# Fitting a nanobody to a DUF6514 family protein

The surface in question belongs to a DUF6514 family protein from Evtepia sp. It combines a leucine-rich strand near the start of the chain, a neighbouring helix and a scattering of charged side chains. The binder that covers it is a 121-residue nanobody.

Target sequence: MRKLLLGEADLTEWAGDPLTCRYQLLVRTTPPPVCCESYGISVEIVQTGEREEVWDLTVRPDRIQELAEQLIGGGVTPCSLRDIVEDWL

Starting binder: EVQLVESGGGTVQPGGSLRLSCEVSGTSVEYAALGWDRQAPGKQRELVATIFIIGRTKYADSVKGRFAISRDKDKNTVYLEMNNLKPEDTAVYYCDVEYWDEDSGSSRRSWGQGTQVTVSS

Modelled complex:
Amino acid sequence: MRKLLLGEADLTEWAGDPLTCRYQLLVRTTPPPVCCESYGISVEIVQTGEREEVWDLTVRPDRIQELAEQLIGGGVTPCSLRDIVEDWL
Amino acid sequence: EVQLVESGGGTVQPGGSLRLSCEVSGTSVEYAALGWDRQAPGKQRELVATIFIIGRTKYADSVKGRFAISRDKDKNTVYLEMNNLKPEDTAVYYCDVEYWDEDSGSSRRSWGQGTQVTVSS
Repeated sequence: MRKLLLGEADLTEWAGDPLTCRYQLLVRTTPPPVCCESYGISVEIVQTGEREEVWDLTVRPDRIQELAEQLIGGGVTPCSLRDIVEDWL
Repeated sequence: EVQLVESGGGTVQPGGSLRLSCEVSGTSVEYAALGWDRQAPGKQRELVATIFIIGRTKYADSVKGRFAISRDKDKNTVYLEMNNLKPEDTAVYYCDVEYWDEDSGSSRRSWGQGTQVTVSS
């Protein structure tokens, strides 16, 4: 099981305080008989520690990379992550 | 064990250019977030540039448009191209990596020993 830093997005709150979202790739192996890597995504707000994780979204590296680029580019927060991912599936 | 070795520092005139290199061992530059920090005398260390695993880059406002970070997977090396250098860029530049440490089961961050960049007229 691995968690790899994919990227960050800087957000501005309504009050002007900066927020940074950190995005990690969640990697673990699927159980037999497939025995391949499965990929998920987590988002954490550095300043507050708010965090959300969704494991096992795809076994395809190209698909998870496309999702990560969309999430980071959109500045997706922990509270929105699960809904956005569910629409993506 | 992850090790980082910086090189390419030196003294240049204002407006000059330098290319810093950081050789990485113990992890792959494709599976780690890599960056450069700098620390000027009497100043706090500041983040200069980062290249993330997916290839996105992030720069400090003070260097945007002048510096470019890149990586080379074949050489397991990260670079910082510094152009239009100014006296305020004078600092020790440190390569950094954030990677997954399988032994501890956690993310870890490591820095090199640094390379001096001096911009003087």

Residues are numbered sequentially along each chain, without an antibody numbering scheme. Every structure here is computed, as is every verdict on whether binding rises, falls or holds; nothing is measured.

At the outset, the binder's CDR2 loop lies against target Leu4 through Glu8 and reaches the helix at Glu69 and Ile72. Ala33 of CDR1 rests on target Leu5, while CDR3 meets Leu5, Arg22 and the target's first three residues. Each trial is compared with the running best.

## Trial 1

Do tyrosine in place of Phe52, phenylalanine in place of Ile54 and isoleucine in place of Arg109 together improve binding to the target?

Prediction: Yes, greatly.

Tyr52 still covers target Leu5, Leu6 and Gly7, though no longer Glu8. Phe54 keeps target Leu6 and trades Glu69 and Ile72 for Gln65. Nearby, binder Ile53 exchanges target Leu5 for Leu25, and binder Arg56 gains a salt bridge to Glu69. Position 109 has no lasting contact either way. CDR2 may simply fit better, but no single substitution can take the credit. All three carry forward.

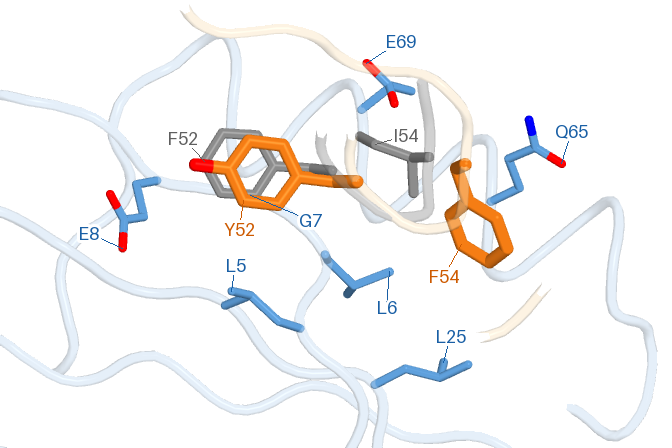
Tyrosine in place of Phe52 and phenylalanine in place of Ile54 near target Leu5, Leu6 and Gln65, with old side chains gray, new ones orange and target residues blue. Dashes in these pictures mark polar contacts in a single prediction; a bond that most other predictions lack is treated as absent in the text.

## Trial 2

With aspartate in place of Glu98, is binding tightened or loosened?

Prediction: Seemingly neither.

The shorter acid in CDR3 loses the salt bridge to target Arg22 and leans on Leu5 instead. That bridge appears dispensable, and the running best keeps Glu98.

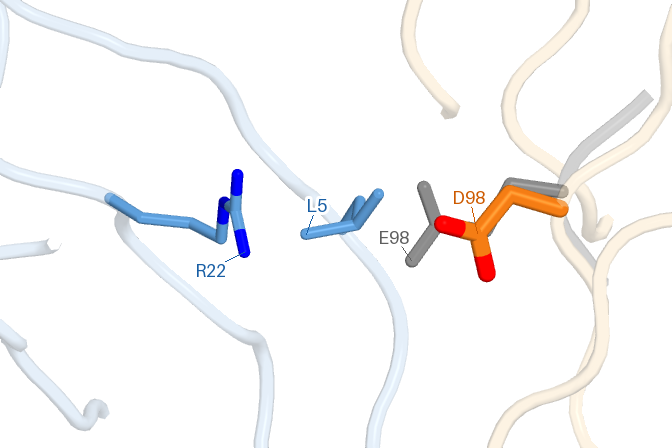
Aspartate in place of Glu98, with target Leu5 and Arg22.

## Trial 3

Is aspartate in place of Tyr31 harmful or helpful to the complex?

Prediction: Helpful.

Both side chains only graze target Leu4 from CDR1, so the contacts do not explain the gain. Asp31 joins the running best.

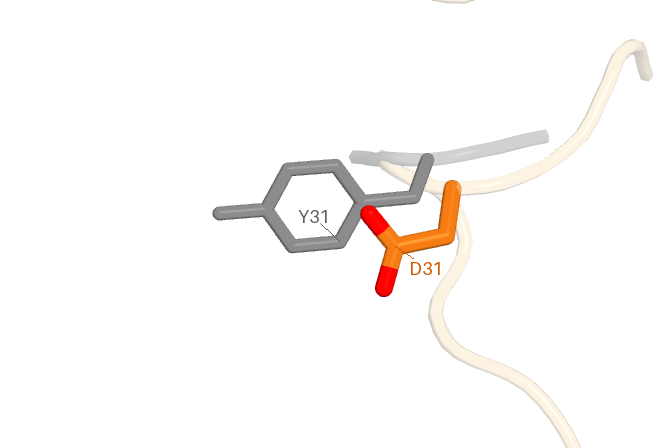
Aspartate in place of Tyr31, with no target residue close enough to draw.

## Trial 4

True or false: asparagine in place of Tyr52, serine in place of Ile53 and proline in place of Arg56 together strengthen binding.

Prediction: False; binding gets much weaker.

The binder can no longer be placed reliably on the target. Small polar groups replace two side chains that cover the target's leucines, and proline cannot bridge to Glu69. Any of these losses could contribute, and the set is dropped.

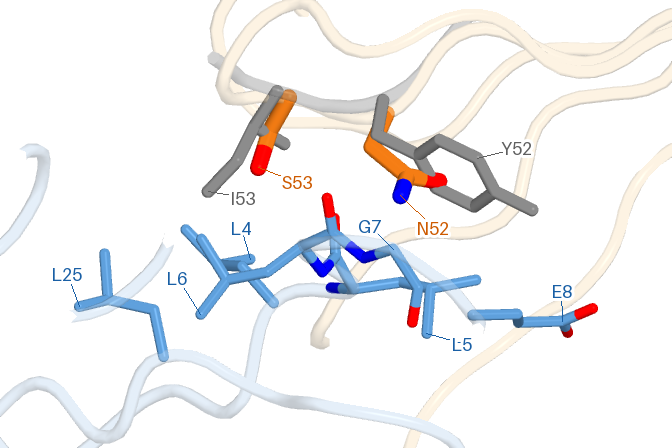
Asparagine in place of Tyr52 and serine in place of Ile53, laid onto the earlier pose beside target Leu4 through Glu8 and Leu25.

## Trial 5

If leucine went in place of Glu98, would the complex be more or less stable?

Prediction: Far less stable.

Leucine gives up the salt bridge to target Arg22 and only brushes Leu5. Since aspartate loses the same bridge harmlessly, the trouble may be a wholly nonpolar side chain in charged surroundings. Glu98 stays.

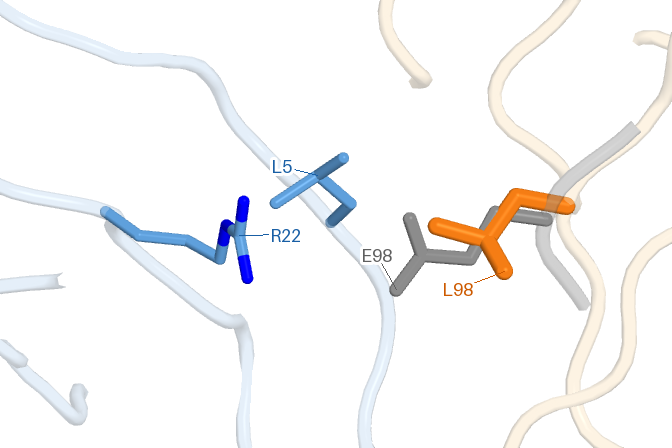
Leucine in place of Glu98, with target Leu5 and Arg22.

## Trial 6

Does proline in place of Asp31 improve binding?

Prediction: No, it makes binding much worse.

The faint touch on target Leu4 disappears, as do the contacts of binder Ala33 with Leu5 and binder Ile53 with Leu25. Proline restricts the backbone, so it may distort CDR1 and disturb the adjacent loop. Asp31 remains.

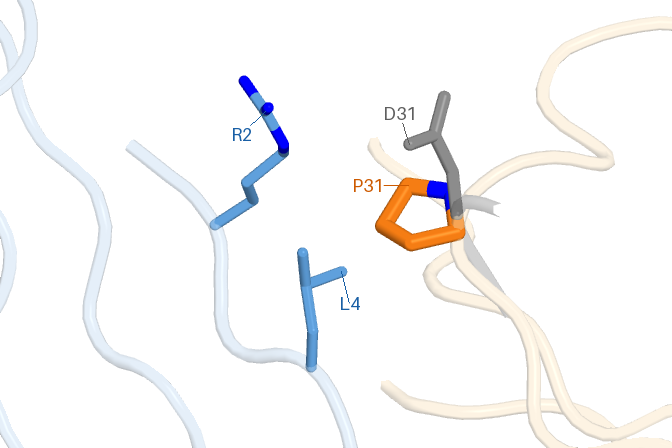
Proline in place of Asp31, with target Arg2 and Leu4.

## Trial 7

With arginine in place of Phe54, is binding tightened or loosened?

Prediction: Greatly loosened, by the look of it.

Phe54 nestles among target Leu6, Ile64 and Gln65. With arginine the binder adopts a different pose, in which position 54 meets target Glu86 and Leu89 and forms a backbone hydrogen bond with the latter. The original, largely nonpolar site probably suits a positive charge poorly. Phe54 is kept.

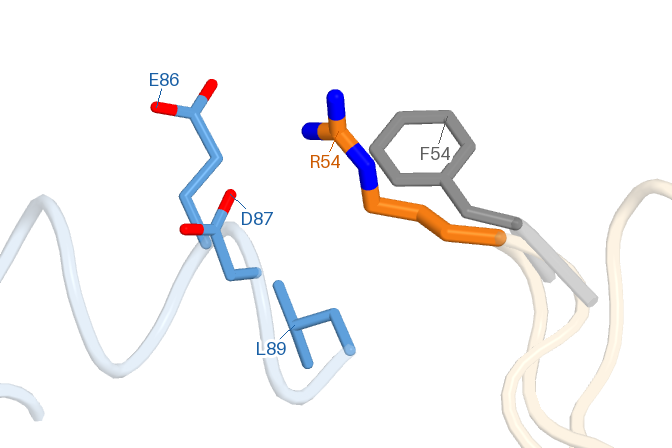
Arginine in place of Phe54 near target Glu86, Asp87 and Leu89, with the old binder laid onto the new pose.

## Trial 8

Is the combination of valine in place of Ile53, alanine in place of Phe54 and tyrosine in place of Glu98 harmful or helpful?

Prediction: Neither; roughly neutral.

Ala54 hardly reaches the target, and Val53 loses target Leu6 and Leu25 but gains Leu5, including a backbone hydrogen bond. Tyr98 trades the bridge to target Arg22 for contact with Leu5 and a hydrogen bond to Gln24. At target Glu8, a hydrogen bond from binder Tyr52 replaces the salt bridge from binder Lys58. Gains plausibly offset losses, and the running best is unchanged.

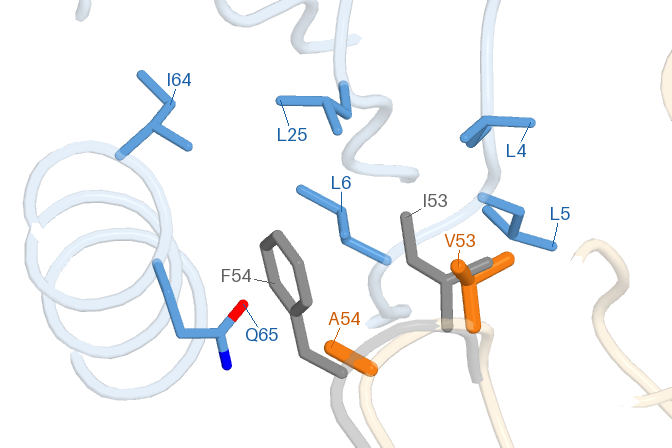
Valine in place of Ile53 and alanine in place of Phe54, with target Leu4 through Leu6, Leu25, Ile64 and Gln65.

## Trial 9

True or false: proline in place of Ala33, leucine in place of Tyr52 and tyrosine in place of Phe54 together strengthen binding.

Prediction: False; binding gets far weaker.

No dependable pose emerges. All three positions touch target Leu5 or Leu6 in the running best, so a stiffened backbone, a lost ring or an added hydroxyl could each upset the fit. None is adopted.

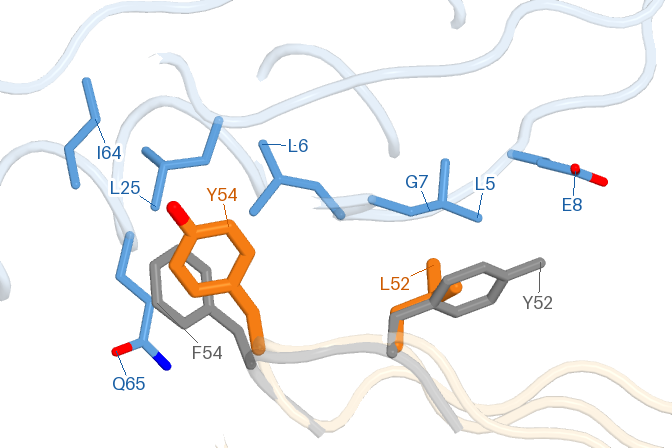
Tyrosine in place of Phe54 and leucine in place of Tyr52, laid onto the earlier pose near target Leu5, Leu6, Ile64 and Gln65.

## Trial 10

If alanine went in place of Arg56, would the complex be more or less stable?

Prediction: Less stable.

Arginine does two jobs on the target's helix, pairing with Glu69 and lying against Ile72. Alanine does neither and merely skims target Leu6, which probably explains the decline. Arg56 stays.

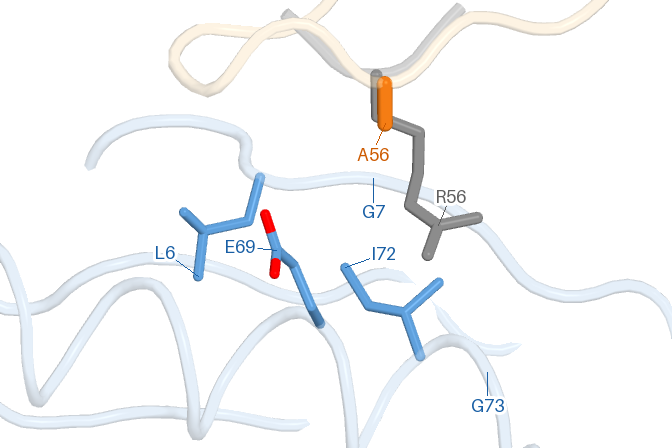
Alanine in place of Arg56, with target Leu6, Glu69 and Ile72.

## Trial 11

Does phenylalanine in place of Arg56 improve binding?

Prediction: No, it makes binding worse.

The ring preserves the contact with target Ile72 but cannot pair with Glu69. Taken with the alanine result, this suggests that the charge matters and bulk alone cannot replace it. Arg56 is retained.

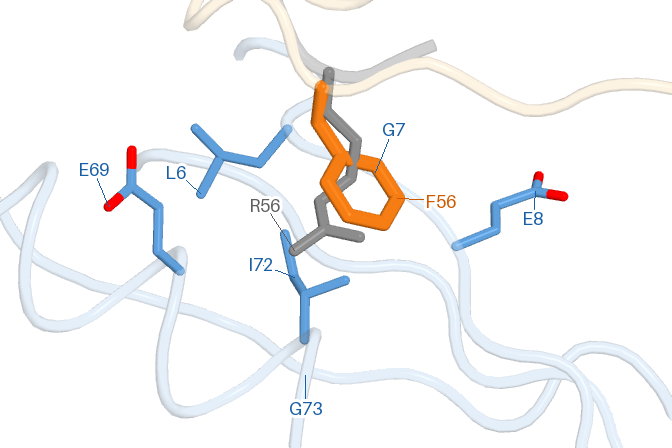
Phenylalanine in place of Arg56, with target Glu69, Ile72 and Gly73.

## Trial 12

With leucine in place of Ile53, is binding tightened or loosened?

Prediction: Seemingly neither.

Leucine covers the same target residues, Leu4, Leu6 and Leu25, and adds a backbone hydrogen bond to Leu5. Binder Tyr52 also gains a hydrogen bond to target Glu8, and binder Glu98 meets Leu5. These extras bring no clear benefit; either aliphatic shape seems to serve. Ile53 remains.

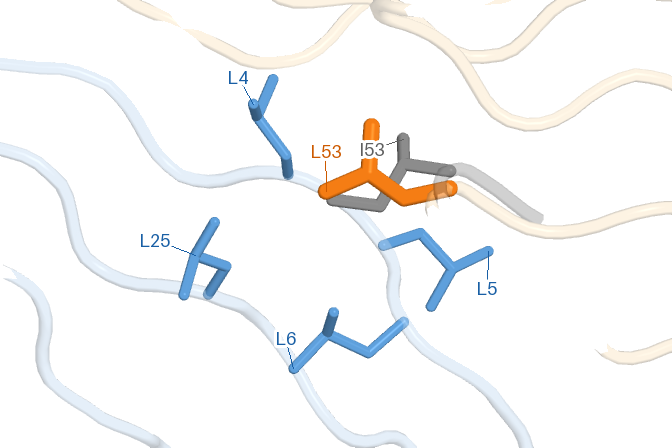
Leucine in place of Ile53, with target Leu4, Leu5, Leu6 and Leu25.

## Trial 13

Is asparagine in place of Tyr52, on its own, harmful or helpful?

Prediction: Very harmful.

This substitution from trial 4 is enough by itself to leave the pose uncertain. A broad ring can lie across target Leu5, Leu6 and Gly7, where glycine leaves the strand exposed, and a small amide probably cannot cover that surface. Tyr52 stays.

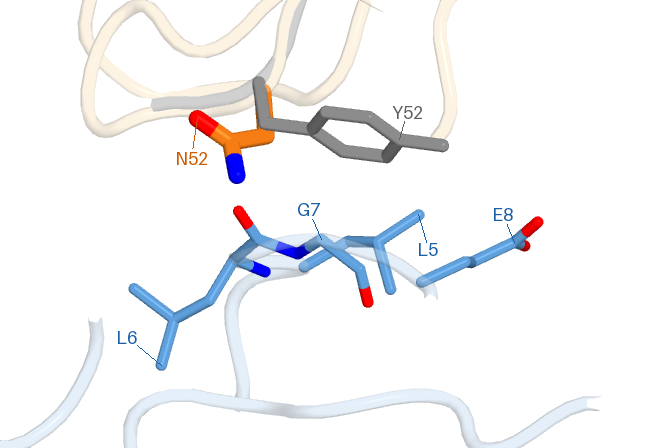
Asparagine in place of Tyr52, laid onto the earlier pose beside target Leu5 through Glu8.

## Trial 14

True or false: isoleucine in place of Ala33 strengthens binding.

Prediction: False; binding gets much weaker.

Alanine's methyl group sits against target Leu5, and with isoleucine the model finds no convincing placement for the binder. A branched side chain probably needs more room than this spot offers. Ala33 is kept.

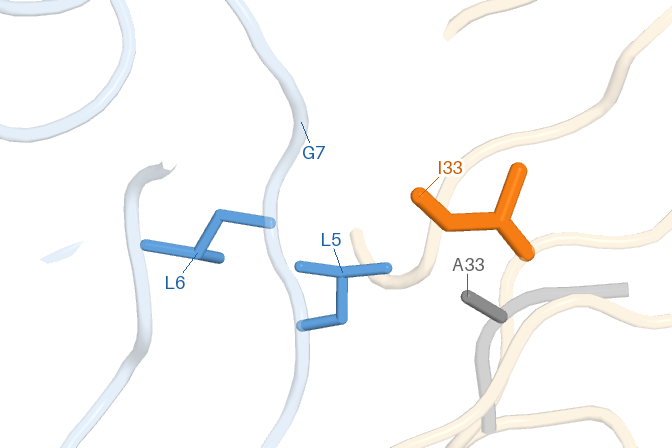
Isoleucine in place of Ala33, with target Leu5, Leu6 and Gly7.

## Trial 15

If isoleucine went in place of Glu102, would the complex be more or less stable?

Prediction: About equally stable.

Glu102 in CDR3 only brushes target Arg2, and isoleucine makes no persistent contact. There seems little to lose at this edge of the interface, and the running best stands.

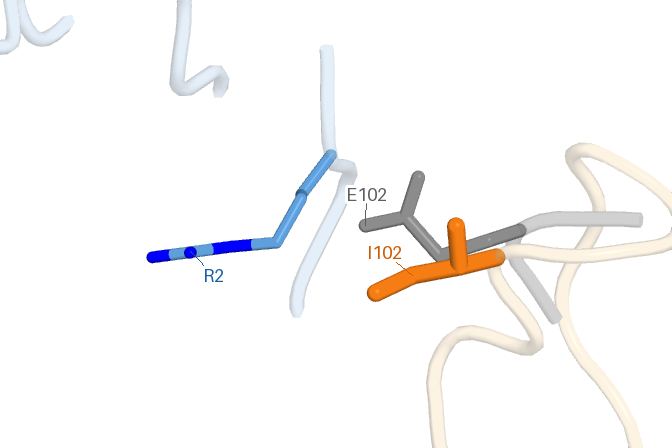
Isoleucine in place of Glu102, with target Arg2.

## Trial 16

Does aspartate in place of Trp100 improve binding?

Prediction: Yes.

Tryptophan lies along target Met1, Arg2 and Lys3, with a hydrogen bond to the Met1 backbone. Aspartate instead forms salt bridges with target Arg22 and Arg51 and touches Gln24.

There are costs: Asp100 sits near the like charge of target Glu44, and binder Lys58 loses its bridge to Asp10. Binder Glu98 gives up target Arg22, settling against Leu5 and close to the negative Glu8. Pairing with two arginines apparently outweighs all this, and Asp100 enters the running best.

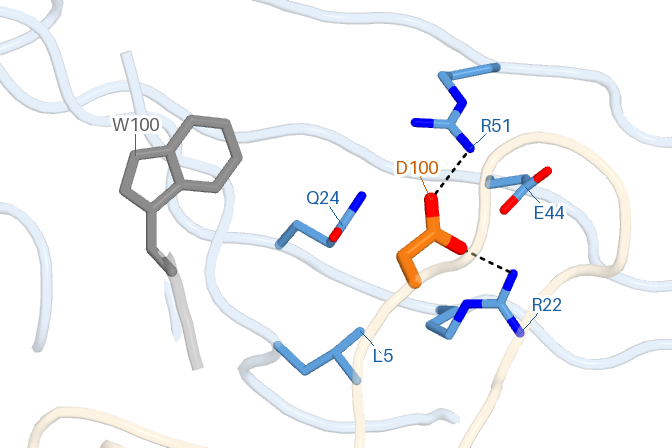
Aspartate in place of Trp100 near target Arg22, Gln24, Glu44 and Arg51, with the old binder laid onto the new pose.

## Trial 17

With glutamine in place of Asp31, methionine in place of Phe54 and valine in place of Tyr99, is binding tightened or loosened?

Prediction: Much loosened, by the look of it.

Met54 keeps target Leu6 and Gln65 and adds Leu25, but loses Ile64 and Ala68, which Phe54 reaches in the running best. Gln31 only skims the target, and Val99 loses a faint touch on Leu5. Binder Glu98 regains target Arg22 while binder Asp100 leaves Gln24. Poorer helix contact may contribute, but the blame cannot be assigned, and all three are discarded.

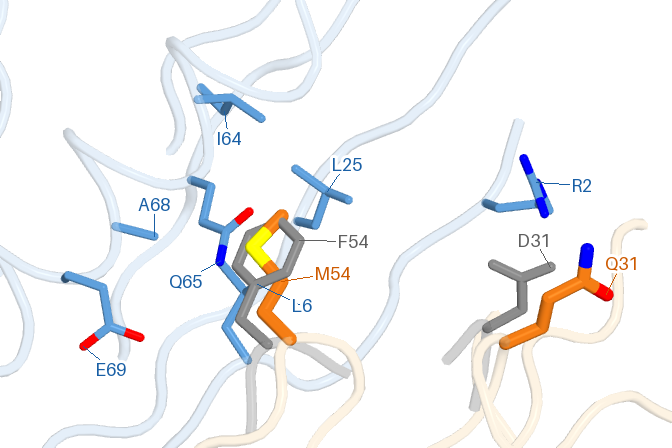
Methionine in place of Phe54 and glutamine in place of Asp31, with target Arg2, Leu6, Leu25, Ile64, Gln65 and Ala68.

## Trial 18

Is phenylalanine in place of Tyr99 harmful or helpful?

Prediction: Neither; roughly neutral.

Either ring makes only glancing contact with target Leu5, so the hydroxyl appears to contribute little. Tyr99 stays.

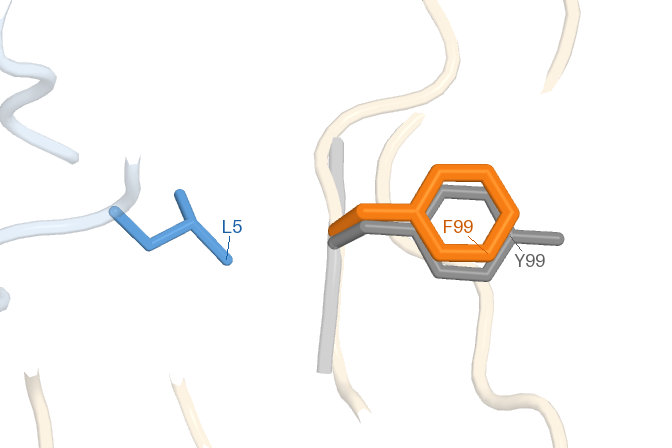
Phenylalanine in place of Tyr99, with target Leu5.

## Trial 19

True or false: asparagine in place of Ile53 strengthens binding.

Prediction: False; binding gets far weaker.

Asparagine forms hydrogen bonds with the backbone of target Leu5 but abandons Leu4, Leu6 and Leu25, and the pose shifts. Binder Asp100 loses target Arg22 and Gln24, although binder Glu98 and Lys58 regain their bridges to Arg22 and Asp10. Polar bonds seem a poor exchange for nonpolar contact here, and Ile53 is kept.

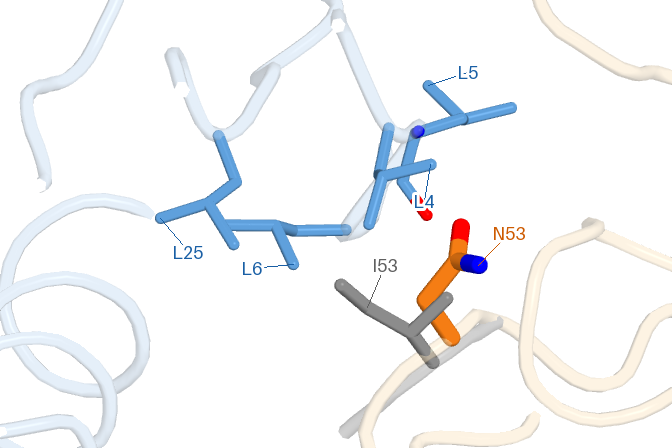
Asparagine in place of Ile53, with target Leu4, Leu5, Leu6 and Leu25.

## What the target wants

The best design overall comes from trial 16 and carries Asp31, Tyr52, Phe54, Asp100 and Ile109. Its interface is modelled with confidence, and it is predicted to bind far better than the starting nanobody.

Final binder: EVQLVESGGGTVQPGGSLRLSCEVSGTSVEDAALGWDRQAPGKQRELVATIYIFGRTKYADSVKGRFAISRDKDKNTVYLEMNNLKPEDTAVYYCDVEYDDEDSGSSRISWGQGTQVTVSS

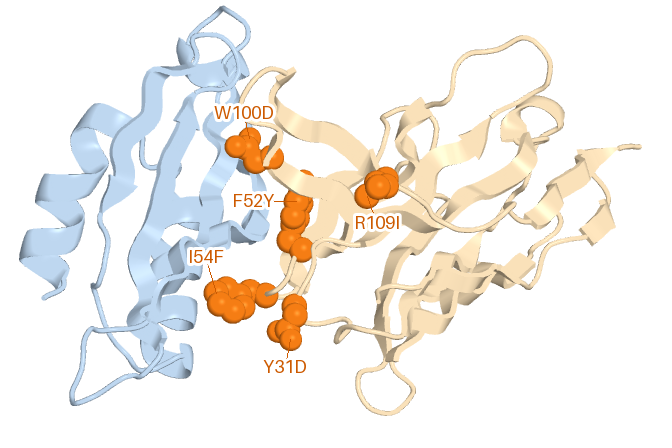
The whole final complex, with the target pale blue, the binder pale orange and side chains that differ from the start as orange spheres.

The predictions favor a close nonpolar fit over the target's leucines. That means a small binder residue at 33 against Leu5, an aromatic ring at 52 across Leu5 through Gly7, and isoleucine or leucine at 53 against Leu4, Leu6 and Leu25. Phenylalanine at 54 links target Leu6 to the helix, though alanine is tolerated in one combination.

Around that core, they favor complementary charges: binder Arg56 for target Glu69, and binder Asp100 for target Arg22 and Arg51. Binder Lys58 also pairs with target Glu8, but is never tested directly. Position 98 seems to want a polar group, and aspartate is favored at 31 for reasons the contacts leave open. Positions 99 and 102 tolerate the single substitutions tried.

The predictions argue against proline at 31, bulk at 33, small polar side chains at 52 or 53, arginine at 54, loss of the charge at 56 and leucine at 98.